# Fitting a nanobody to a Dyella general stress protein

The target, the FMN-binding split barrel domain of a general stress protein from Dyella, posed a mixed chemical problem. Its site combined greasy leucine, valine and tryptophan side chains with positive charges and exposed backbone groups. A binder had to cover the greasy parts without leaving buried polar atoms unpaired.

No design here was made or tested; structures and outcomes alike were computed.

Target sequence: MTPHQYLEQARAIVANCELCFVLTPNDGEVNARVVQHLKVDDDLSVQFMTSRKTRKIRELTRAGSLSLTFLDEPGRSYVTLGGDAMVSDDPAVKEALWRETLRLWFPEGPHHPDVVAVTCRPRWIELWSLRRGIAPEPKGLNSIRLVQGSHGWETTVTSPPDAGEVHLLEPADVAETPSD

Starting nanobody: QVQLQESGGGTVQPGGSLKLSCSAAPELFRRLLSSGWFRQAPGQEREFVAGISSADGSTYYADSVKGRFTISRDNAMNAVYLQMNSVKAEDTAVYYCAALEPLDRDSPGGGIFYWGQGTQVTVSS

Co-folded model of the target and the binder:
């Protein structure tokens, strides 16, 4: 399968999802929450709307980046992607993205100053799908990874770690016997 | 299983009145952030009619129904109502109750939407 064929498969998986997790960096950790993605472009750029007053906006603005993960459980499939974060309060961008069902979240409509549009432009995409036969050897333990290269999307395969190179935590730091 | 139950639809003459009701189980109703009404005429997309906030009772209306329709909430009955006055032929549609259950405080723009089965309103002379 070519990189563009994998991209089409990833778009199809995302199209089956109504919600996604938004993952934001925070001092070496990752925070997550759910949003409804509103637009998915051909390059898998994803747009959603949220409040500028939320923790996610502070974190993705500070990092300049975010990741999204999409679980299509009936399809036994997932997509995770990440890249550049862009936040917009441009009225034309918000109007184009707006859906009237969002009034249950944002009753003042798309032009309220707290309402912002967020775009994730992916630099990388990972997908796995049992139903679509995207479950690389061995026995589906890997996913397919697409990465932006100088000449477009490139395909790699994630690999399990070599079993002989697993580094275990040493029990020498074993919890002390409690003295009461 | 249907989580929201609409009632009150029917046939009404132009200029008449009708009251729609939407009820939910108490445990669901308690978790809702907002509730509202949408409508869909044949061959058209579902459009917003009215909404009400659980937090402060604020109400919101589409321009096409402002001044004619009133949305209200009754916490004791676990219900939301749409009072339709001065109805017009253009109000003929299936009316759907909708409600939003938020997932967490950092999730504006996401959550679980519940929909009723719809109730027909027909405005005819």
């Amino acid at each position: 399968m070519t990189p563009h064929q994998y991209l089409e498969q990833a778009r199809a998986i995302v199209a089956n999802c109504e919600l996604c997790f938004v993952l934001t960096p925070n001092d070496g950790e990752v925070n997550a929450r759910v949003v409804q993605h509103l637009k998915v472009d051909d390059d898998l750029s994803v747009q959603f709307m949220t409040s500028r007053k939320t923790r996610k906006i502070r974190e993705l603005t500070r990092a300049g980046s975010l990741s999204l993960t999409f679980l299509d459980e009936p399809g036994r499939s997932y997509v995770t992607l990440g890249g550049d974060a862009m936040v917009s309060d441009d009225p034309a961008v918000k109007e184009a993205l707006w859906r009237e069902t969002l009034r249950l979240w944002f009753p003042e409509g798309p032009h309220h100053p707290d309402v912002v549009a967020v775009t994730c432009r992916p630099r990388w995409i990972e997908l796995w799908s049992l139903r679509r036969g995207i479950a690389p050897e061995p026995k589906g333990l890997n996913s397919i990874r697409l990465v932006q290269g100088s000449h477009g999307w490139e395909t790699t395969v994630t690999s399990p770690p070599d079993a002989g190179e697993v580094h275990l935590l040493e029990p020498a730091d074993v919890a002390e016997t409690p003295s009461d | 299983q249907v989580q929201l139950q609409e009632s009150g639809g029917g046939t009404v003459q132009p200029g008449g009145s009708l009251k729609l009701s939407c009820s939910a189980a108490p445990e669901l109703f308690r978790r809702l952030l907002s509730s509202g009404w949408f409508r869909q005429a044949p061959g058209q997309e579902r459009e917003f009619v009215a909404g009400i906030s659980s937090a402060d009772g604020s109400t919101y209306y589409a321009d096409s129904v402002k001044g004619r329709f009133t949305i209200s909430r009754d916490n004791a009955m676990n219900a939301v109502y749409l009072q339709m006055n001065s109805v017009k032929a253009e109000d003929t549609a299936v009316y759907y109750c909708a409600a939003l259950e938020p997932l967490d405080r950092d999730s504006p723009g996401g959550g679980i939407f519940y929909w009723g089965q719809g109730t027909q309103v027909t405005v005819s002379s």

Numbering is sequential along each chain, rather than by an antibody scheme, and CDR1 to CDR3 are the nanobody's binding loops. Each candidate was built on and compared with the template, the best design so far. Headings name binder residues.

## Leucine in place of Gly110

The backbone of Gly110, in CDR3, hydrogen-bonded to target Trp105. With leucine introduced, binding was predicted to weaken. Leucine packed against target Val34, but the hydrogen bond vanished, and binder Leu103 and Asp106 lost contacts. Its bulk probably displaced the loop.

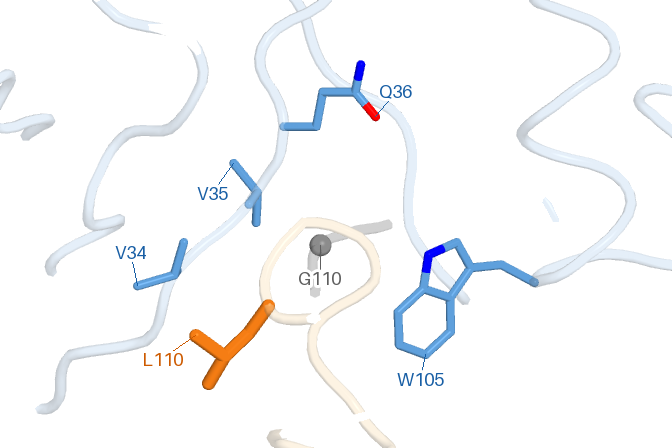
Leucine in place of Gly110 near target Val34, Gln36 and Trp105, with the old side chain gray, the new orange and target residues blue. The close-ups each come from a single predicted structure, whose polar contacts are dashed; some don't hold up in repeat predictions, and the text doesn't count them.

## Phenylalanine in place of both Ala98 and Leu100

In CDR3, Ala98 grazed target Leu104, while Leu100 rested on target Leu104 and Trp105. The double replacement sharply decreased predicted affinity. No reliable pose emerged; the rings may have overfilled the space beside this helix.

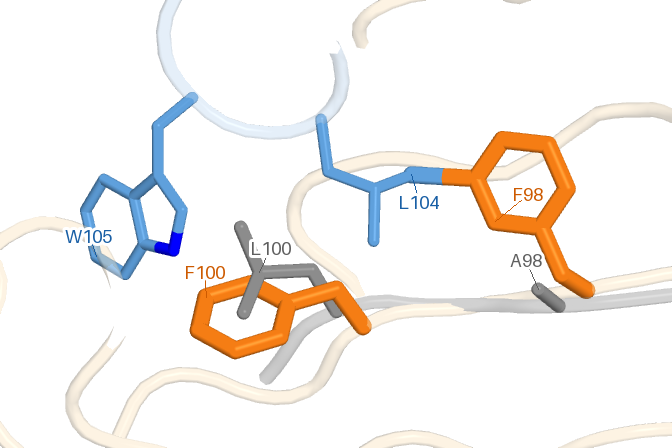
Phenylalanine at 98 and 100, with target Leu104 and Trp105.

## Proline in place of Ser34, isoleucine of Tyr60, arginine of Gly111

Ser34 (CDR1) hydrogen-bonded to the backbone of target Leu104, Tyr60 (CDR2) lay against target Pro107, and Gly111 (CDR3) brushed target Leu19 and Trp105. Swapping in all three left a much weaker predicted binder. Without a dependable pose, no single replacement could be blamed.

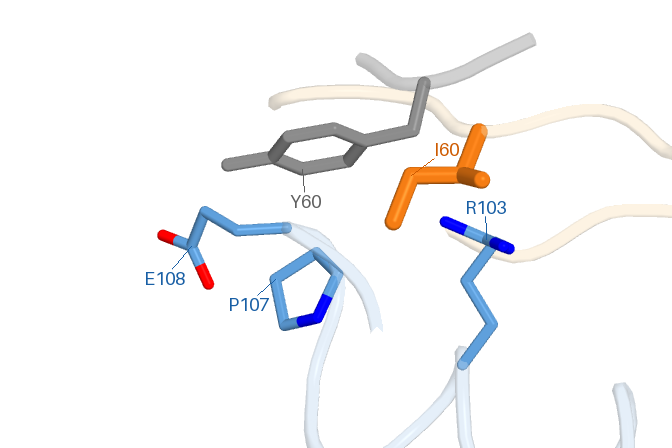
Isoleucine in place of Tyr60, with target Arg103, Pro107 and Glu108.

## Histidine in place of Leu100, alanine of Ser107

Leu100 covered target Leu104 and Trp105, and Ser107 (CDR3) hydrogen-bonded to the backbone of target Val34. Against the template, the computed outcome was strongly negative. The pose was uncertain, but a polar ring on a greasy patch and a missing hydroxyl were both plausible costs.

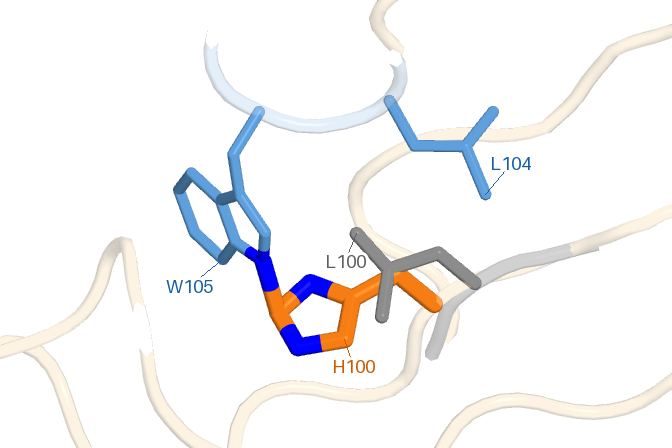
Histidine in place of Leu100, with target Leu104 and Trp105.

## Phenylalanine in place of Leu33, tryptophan of Leu103, valine of Gly110

Leu33 (CDR1) and Gly110 both contacted target Trp105, and Leu103 (CDR3) touched target Val34. These replacements were expected to weaken binding. Phenylalanine kept its contact and valine reached target Leu19, Val34 and Val35, but tryptophan found no lasting partner. Binder Asp106 lost its salt bridge to target Arg55, suggesting a disturbed loop.

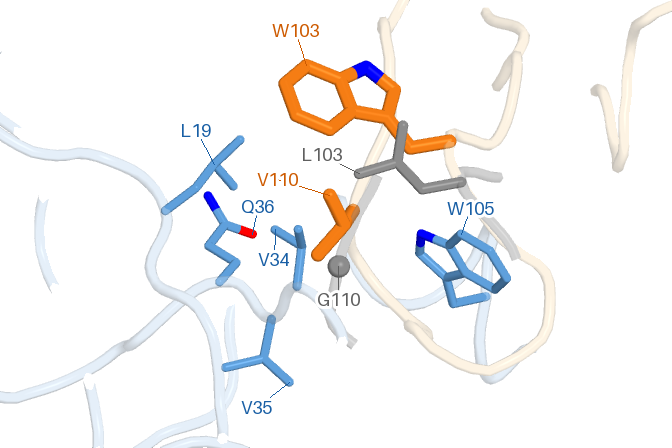
Valine at 110 and tryptophan at 103, with target Leu19, Val34, Val35 and Trp105.

## Arginine in place of Gly110

Gly110 still made its backbone bond to target Trp105. With arginine introduced, modelled binding weakened greatly. No credible pose remained, perhaps because a long, charged side chain had too little room.

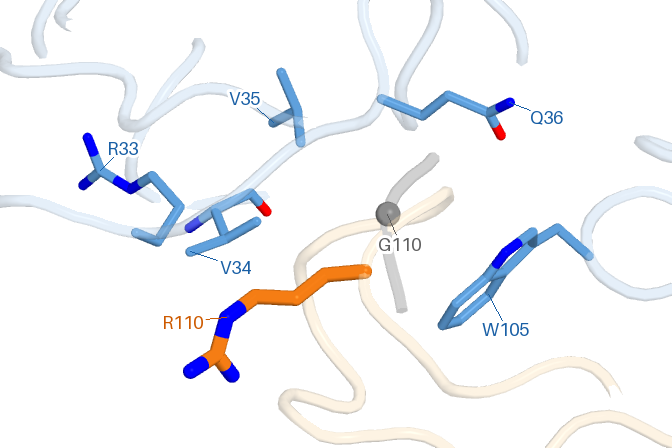
Arginine in place of Gly110, with target Val34, Val35, Gln36 and Trp105.

## Arginine in place of Tyr60, valine of Leu103

Tyr60 leaned on target Pro107, and Leu103 on target Val34. The pair decreased predicted affinity. Both new residues kept those partners, so the contacts did not explain the decline.

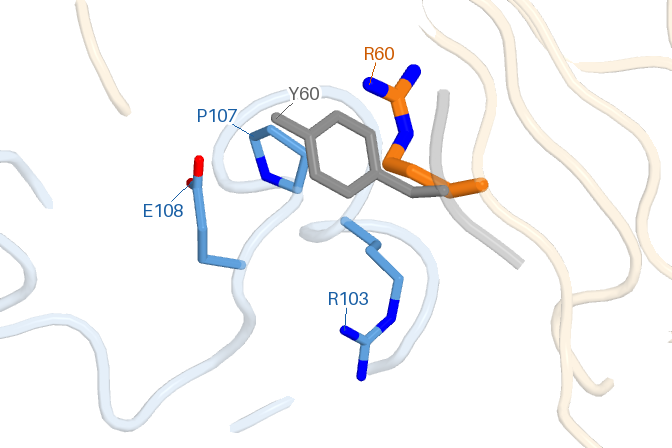
Arginine in place of Tyr60, with target Arg103, Pro107 and Glu108.

## Phenylalanine in place of Leu103, tyrosine of Phe113

Leu103 touched target Val34, and Phe113 (CDR3) touched target Leu104. Swapping in this pair gave a stronger predicted binder, which became the template. Phe103 now spanned target Leu19 and Val34, while Tyr113 added target Thr101. Wider coverage apparently outweighed losing the Asp106 salt bridge to target Lys56 and the Gly109 backbone bond to target Gln36. Neither replacement could be credited alone.

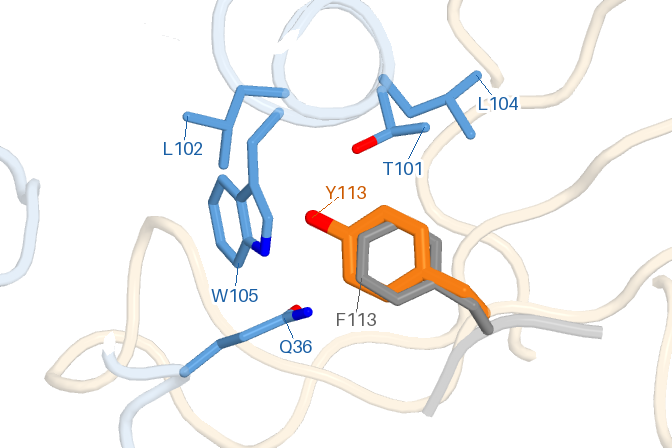
Tyrosine in place of Phe113, with target Gln36, Thr101, Leu104 and Trp105.

## Methionine in place of Pro102, valine of Gly111, serine of Tyr113

Pro102 (CDR3) packed against target Trp105, Gly111 skimmed target Leu19 and Trp105, and Tyr113 covered target Thr101 and Leu104. The computed outcome was strongly negative for binding. Methionine and serine held no stable contacts, and valine only grazed the surface. Binder Phe103 and Ser107 also let go, suggesting that CDR3 had shifted.

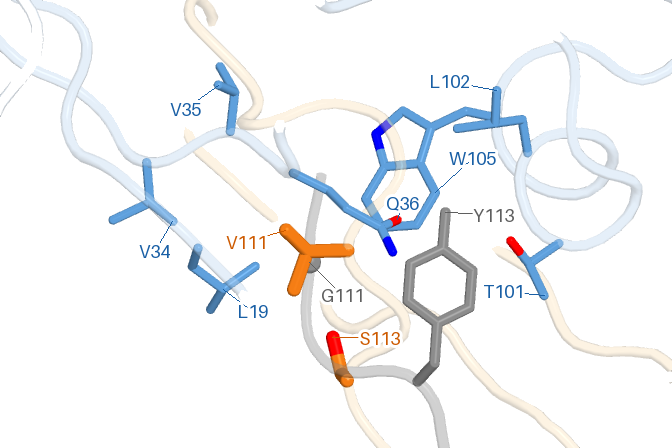
Valine at 111 and serine at 113, with target Leu19, Gln36, Thr101 and Trp105.

## Threonine in place of Arg105, tyrosine of Gly111

Binder Arg105 (CDR3) scarcely reached target Thr54, and Gly111 lay lightly against target Leu19 and Trp105. These replacements were expected to weaken binding greatly. Threonine made no lasting contact. Tyrosine took over target Leu19 from Phe103, and binder Phe38 and Pro102 also lost contacts, so the ring may have pushed its neighbours aside.

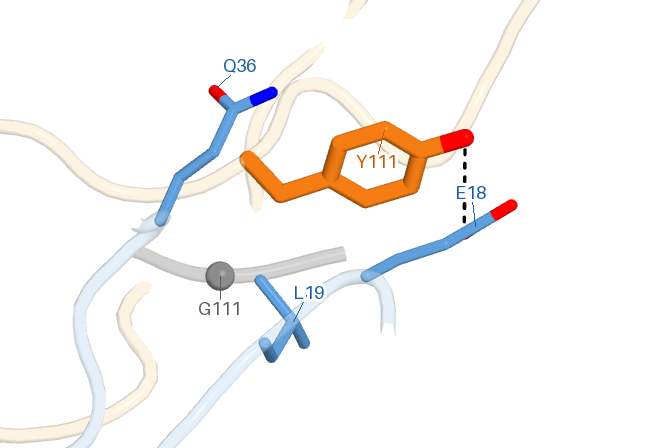
Tyrosine in place of Gly111 near target Glu18, Leu19 and Gln36, with the old binder laid onto the new pose.

## Tyrosine in place of Ser35, valine of both Leu100 and Ser107

Ser35 (CDR1) brushed target Leu104, Leu100 packed on target Leu104 and Trp105, and Ser107 bonded to the backbone of target Val34. With all three replaced, predicted binding fell steeply. No trustworthy pose was found. Valine's inability to make the Ser107 side-chain bond was one possible cause.

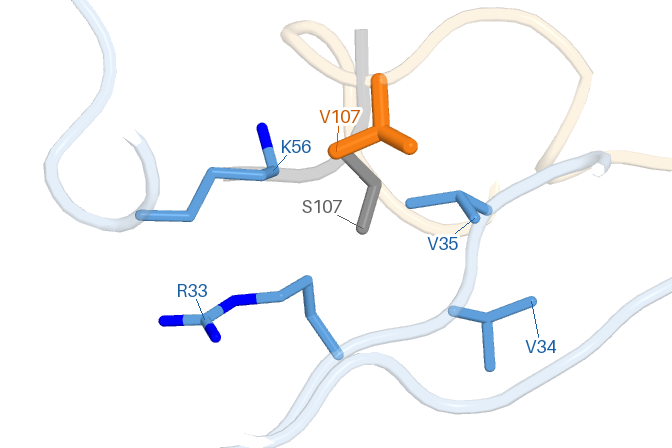
Valine in place of Ser107, with target Arg33, Val34, Val35 and Lys56.

## Isoleucine in place of Ala99, glutamate of Asp106, isoleucine of Ser107

In CDR3, Ala99 grazed target Leu104 and Ser107 bonded to target Val34. Asp106 formed salt bridges with target Arg33 and Arg55 and hydrogen bonds to the backbone of target Arg55 and Lys56. The triple replacement greatly decreased modelled affinity. The pose was unresolved; glutamate kept the charge but may have been too long for this network.

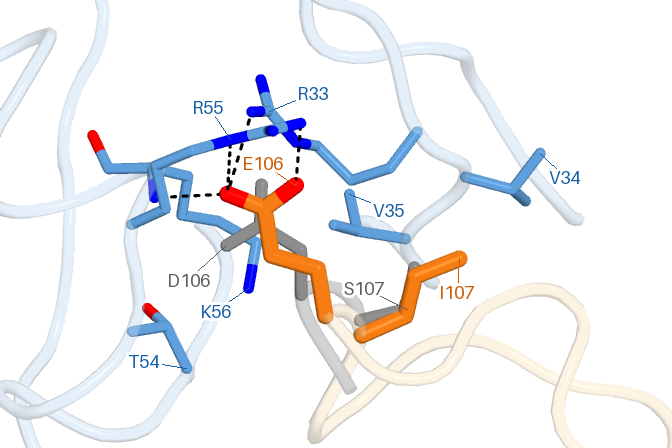
Glutamate at 106 and isoleucine at 107, with target Arg33, Val34, Arg55 and Lys56.

## Isoleucine in place of Leu100, asparagine of Asp106, histidine of Ser107

Leu100 covered target Leu104 and Trp105, Asp106 held target Arg33, Arg55 and Lys56, and Ser107 bonded to target Val34. Swapping in these three left a far weaker predicted binder. Isoleucine kept leucine's partners, but neutral asparagine merely brushed target Thr54, and histidine rested on target Arg33 without serine's bond. The lost polar network was the likeliest cause.

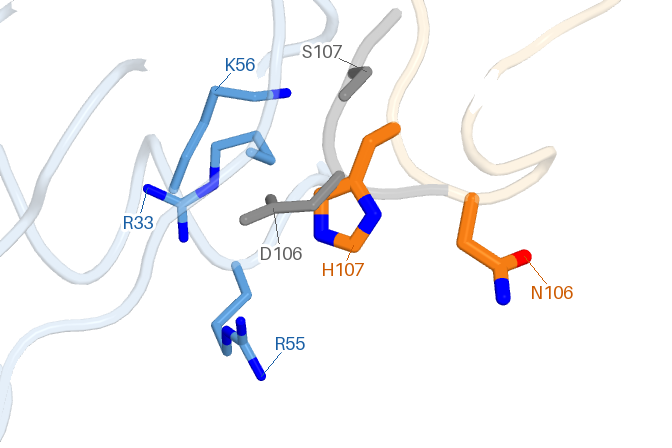
Asparagine at 106 and histidine at 107 near target Arg33, Arg55 and Lys56, with the old binder laid onto the new pose.

## Arginine in place of Ser53

Ser53, in CDR2, had no consistent target contact. The computed outcome was positive for binding, and this candidate became the template. Arginine hydrogen-bonded to the backbone of target Trp105, its length probably bridging a gap that serine could not. Binder Tyr113 also gained target Gln36, while Pro102 left target Trp105.

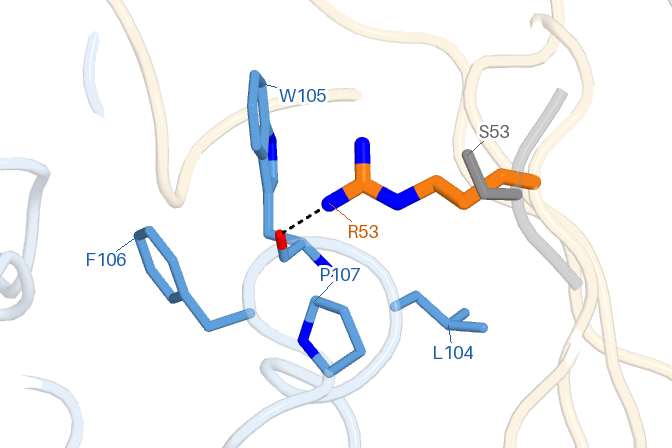
Arginine in place of Ser53, with target Leu104, Trp105, Phe106 and Pro107.

## Glycine in place of Asp106

Asp106 still engaged target Arg33, Arg55 and Lys56. Glycine was expected to weaken binding. It only skimmed target Thr54 and Lys56, and packing regained by binder Phe48 and Pro102 apparently could not repay the lost salt bridges and hydrogen bonds.

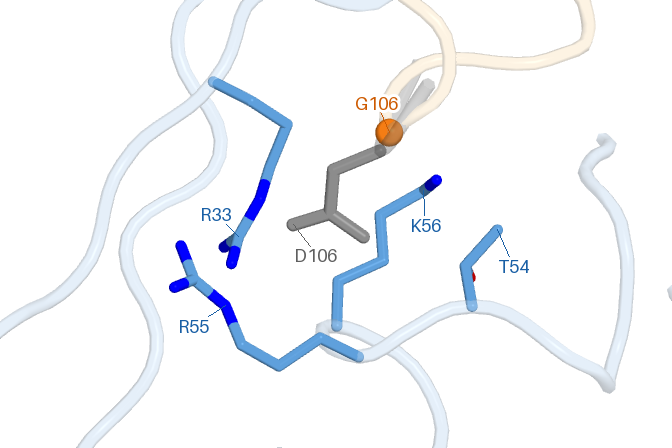
Glycine in place of Asp106, with target Arg33, Thr54, Arg55 and Lys56.

## Alanine in place of both Ser34 and Pro108, serine of Gly110

Ser34 bonded to target Leu104, and Gly110 to target Trp105. Pro108 (CDR3) made a backbone bond to target Thr50 and touched target Ser51, Thr54, Trp105 and Phe106. With all three replaced, binding was predicted to improve, making this the template.

Ala34 packed against target Leu104, and Ala108 retained target Thr50 and Trp105. Ser110 kept glycine's backbone bond, touched target Val35 and Gln36, and hydrogen-bonded to the latter's backbone. Binder Tyr113 traded target Gln36 for a bond to the backbone of target Thr101. Serine was perhaps small enough to fit where larger residues had not, though its contribution was not isolated.

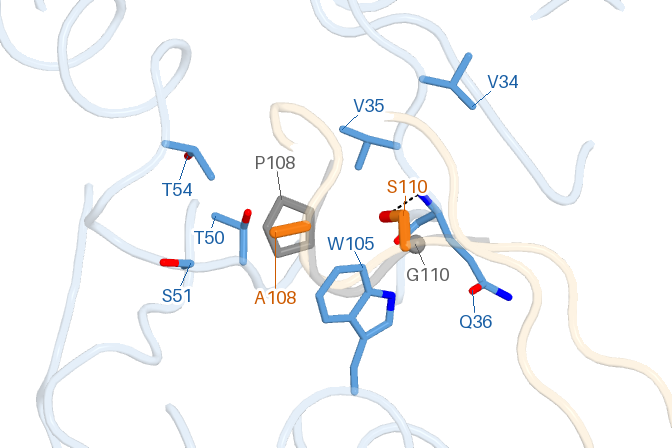
Alanine at 108 and serine at 110, with target Val35, Gln36, Thr50 and Trp105.

## Proline in place of Leu100

Leu100 still lay on target Leu104 and Trp105. This replacement sharply decreased predicted affinity. Proline kept both partners, but binder Leu33, Ala34 and Phe38 lost contacts while Ser110, Ile112 and Tyr113 gained others. Its rigid ring may have reshaped CDR3 and tilted the nanobody.

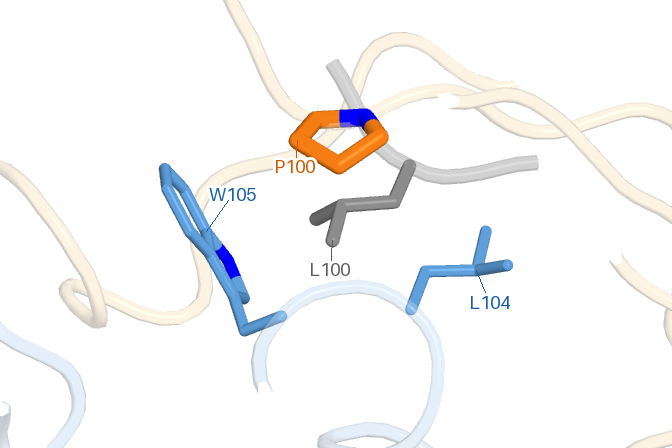
Proline in place of Leu100, with target Leu104 and Trp105.

## What the predictions favor

The best design carried Ala34, Arg53, Phe103, Ala108, Ser110 and Tyr113. Its predicted binding was far better than the starting nanobody's, with a confidently modelled interface.

Final nanobody: QVQLQESGGGTVQPGGSLKLSCSAAPELFRRLLASGWFRQAPGQEREFVAGIRSADGSTYYADSVKGRFTISRDNAMNAVYLQMNSVKAEDTAVYYCAALEPFDRDSAGSGIYYWGQGTQVTVSS

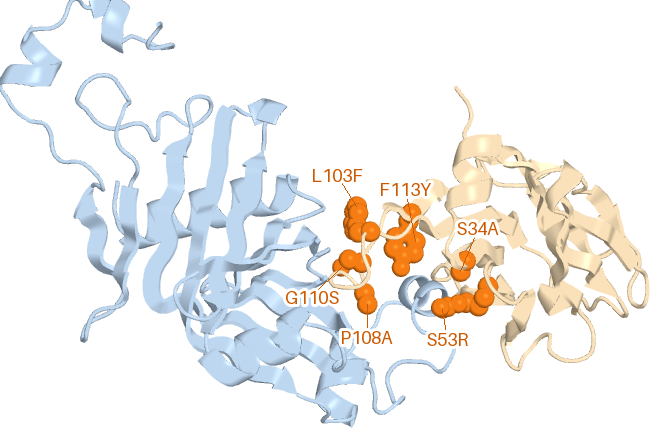
The final complex, with the target pale blue, the binder pale orange and side chains that differ from the start as orange spheres.

The predictions favored nonpolar cover over the target helix bearing Thr101, Leu104 and Trp105, supplied by binder Leu33, Ala34, Leu100 and Tyr113 and by framework Phe38 and Trp115. Binder Phe103 covered target Leu19 and Val34, and Tyr60 rested on target Pro107.

They also favored well-placed polar groups: a short acid at binder position 106 facing target Arg33 and Arg55, small hydroxyls at 107 and 110 reaching the backbone of target Val34 and Gln36, and arginine at 53 reaching that of target Trp105.

The clearest things to avoid were bulk at binder position 110, proline at 100 and removal of the Asp106 side chain. Candidates that enlarged Gly111, replaced Ser107 or otherwise altered Leu100 also had much poorer predicted binding, although always with other replacements alongside.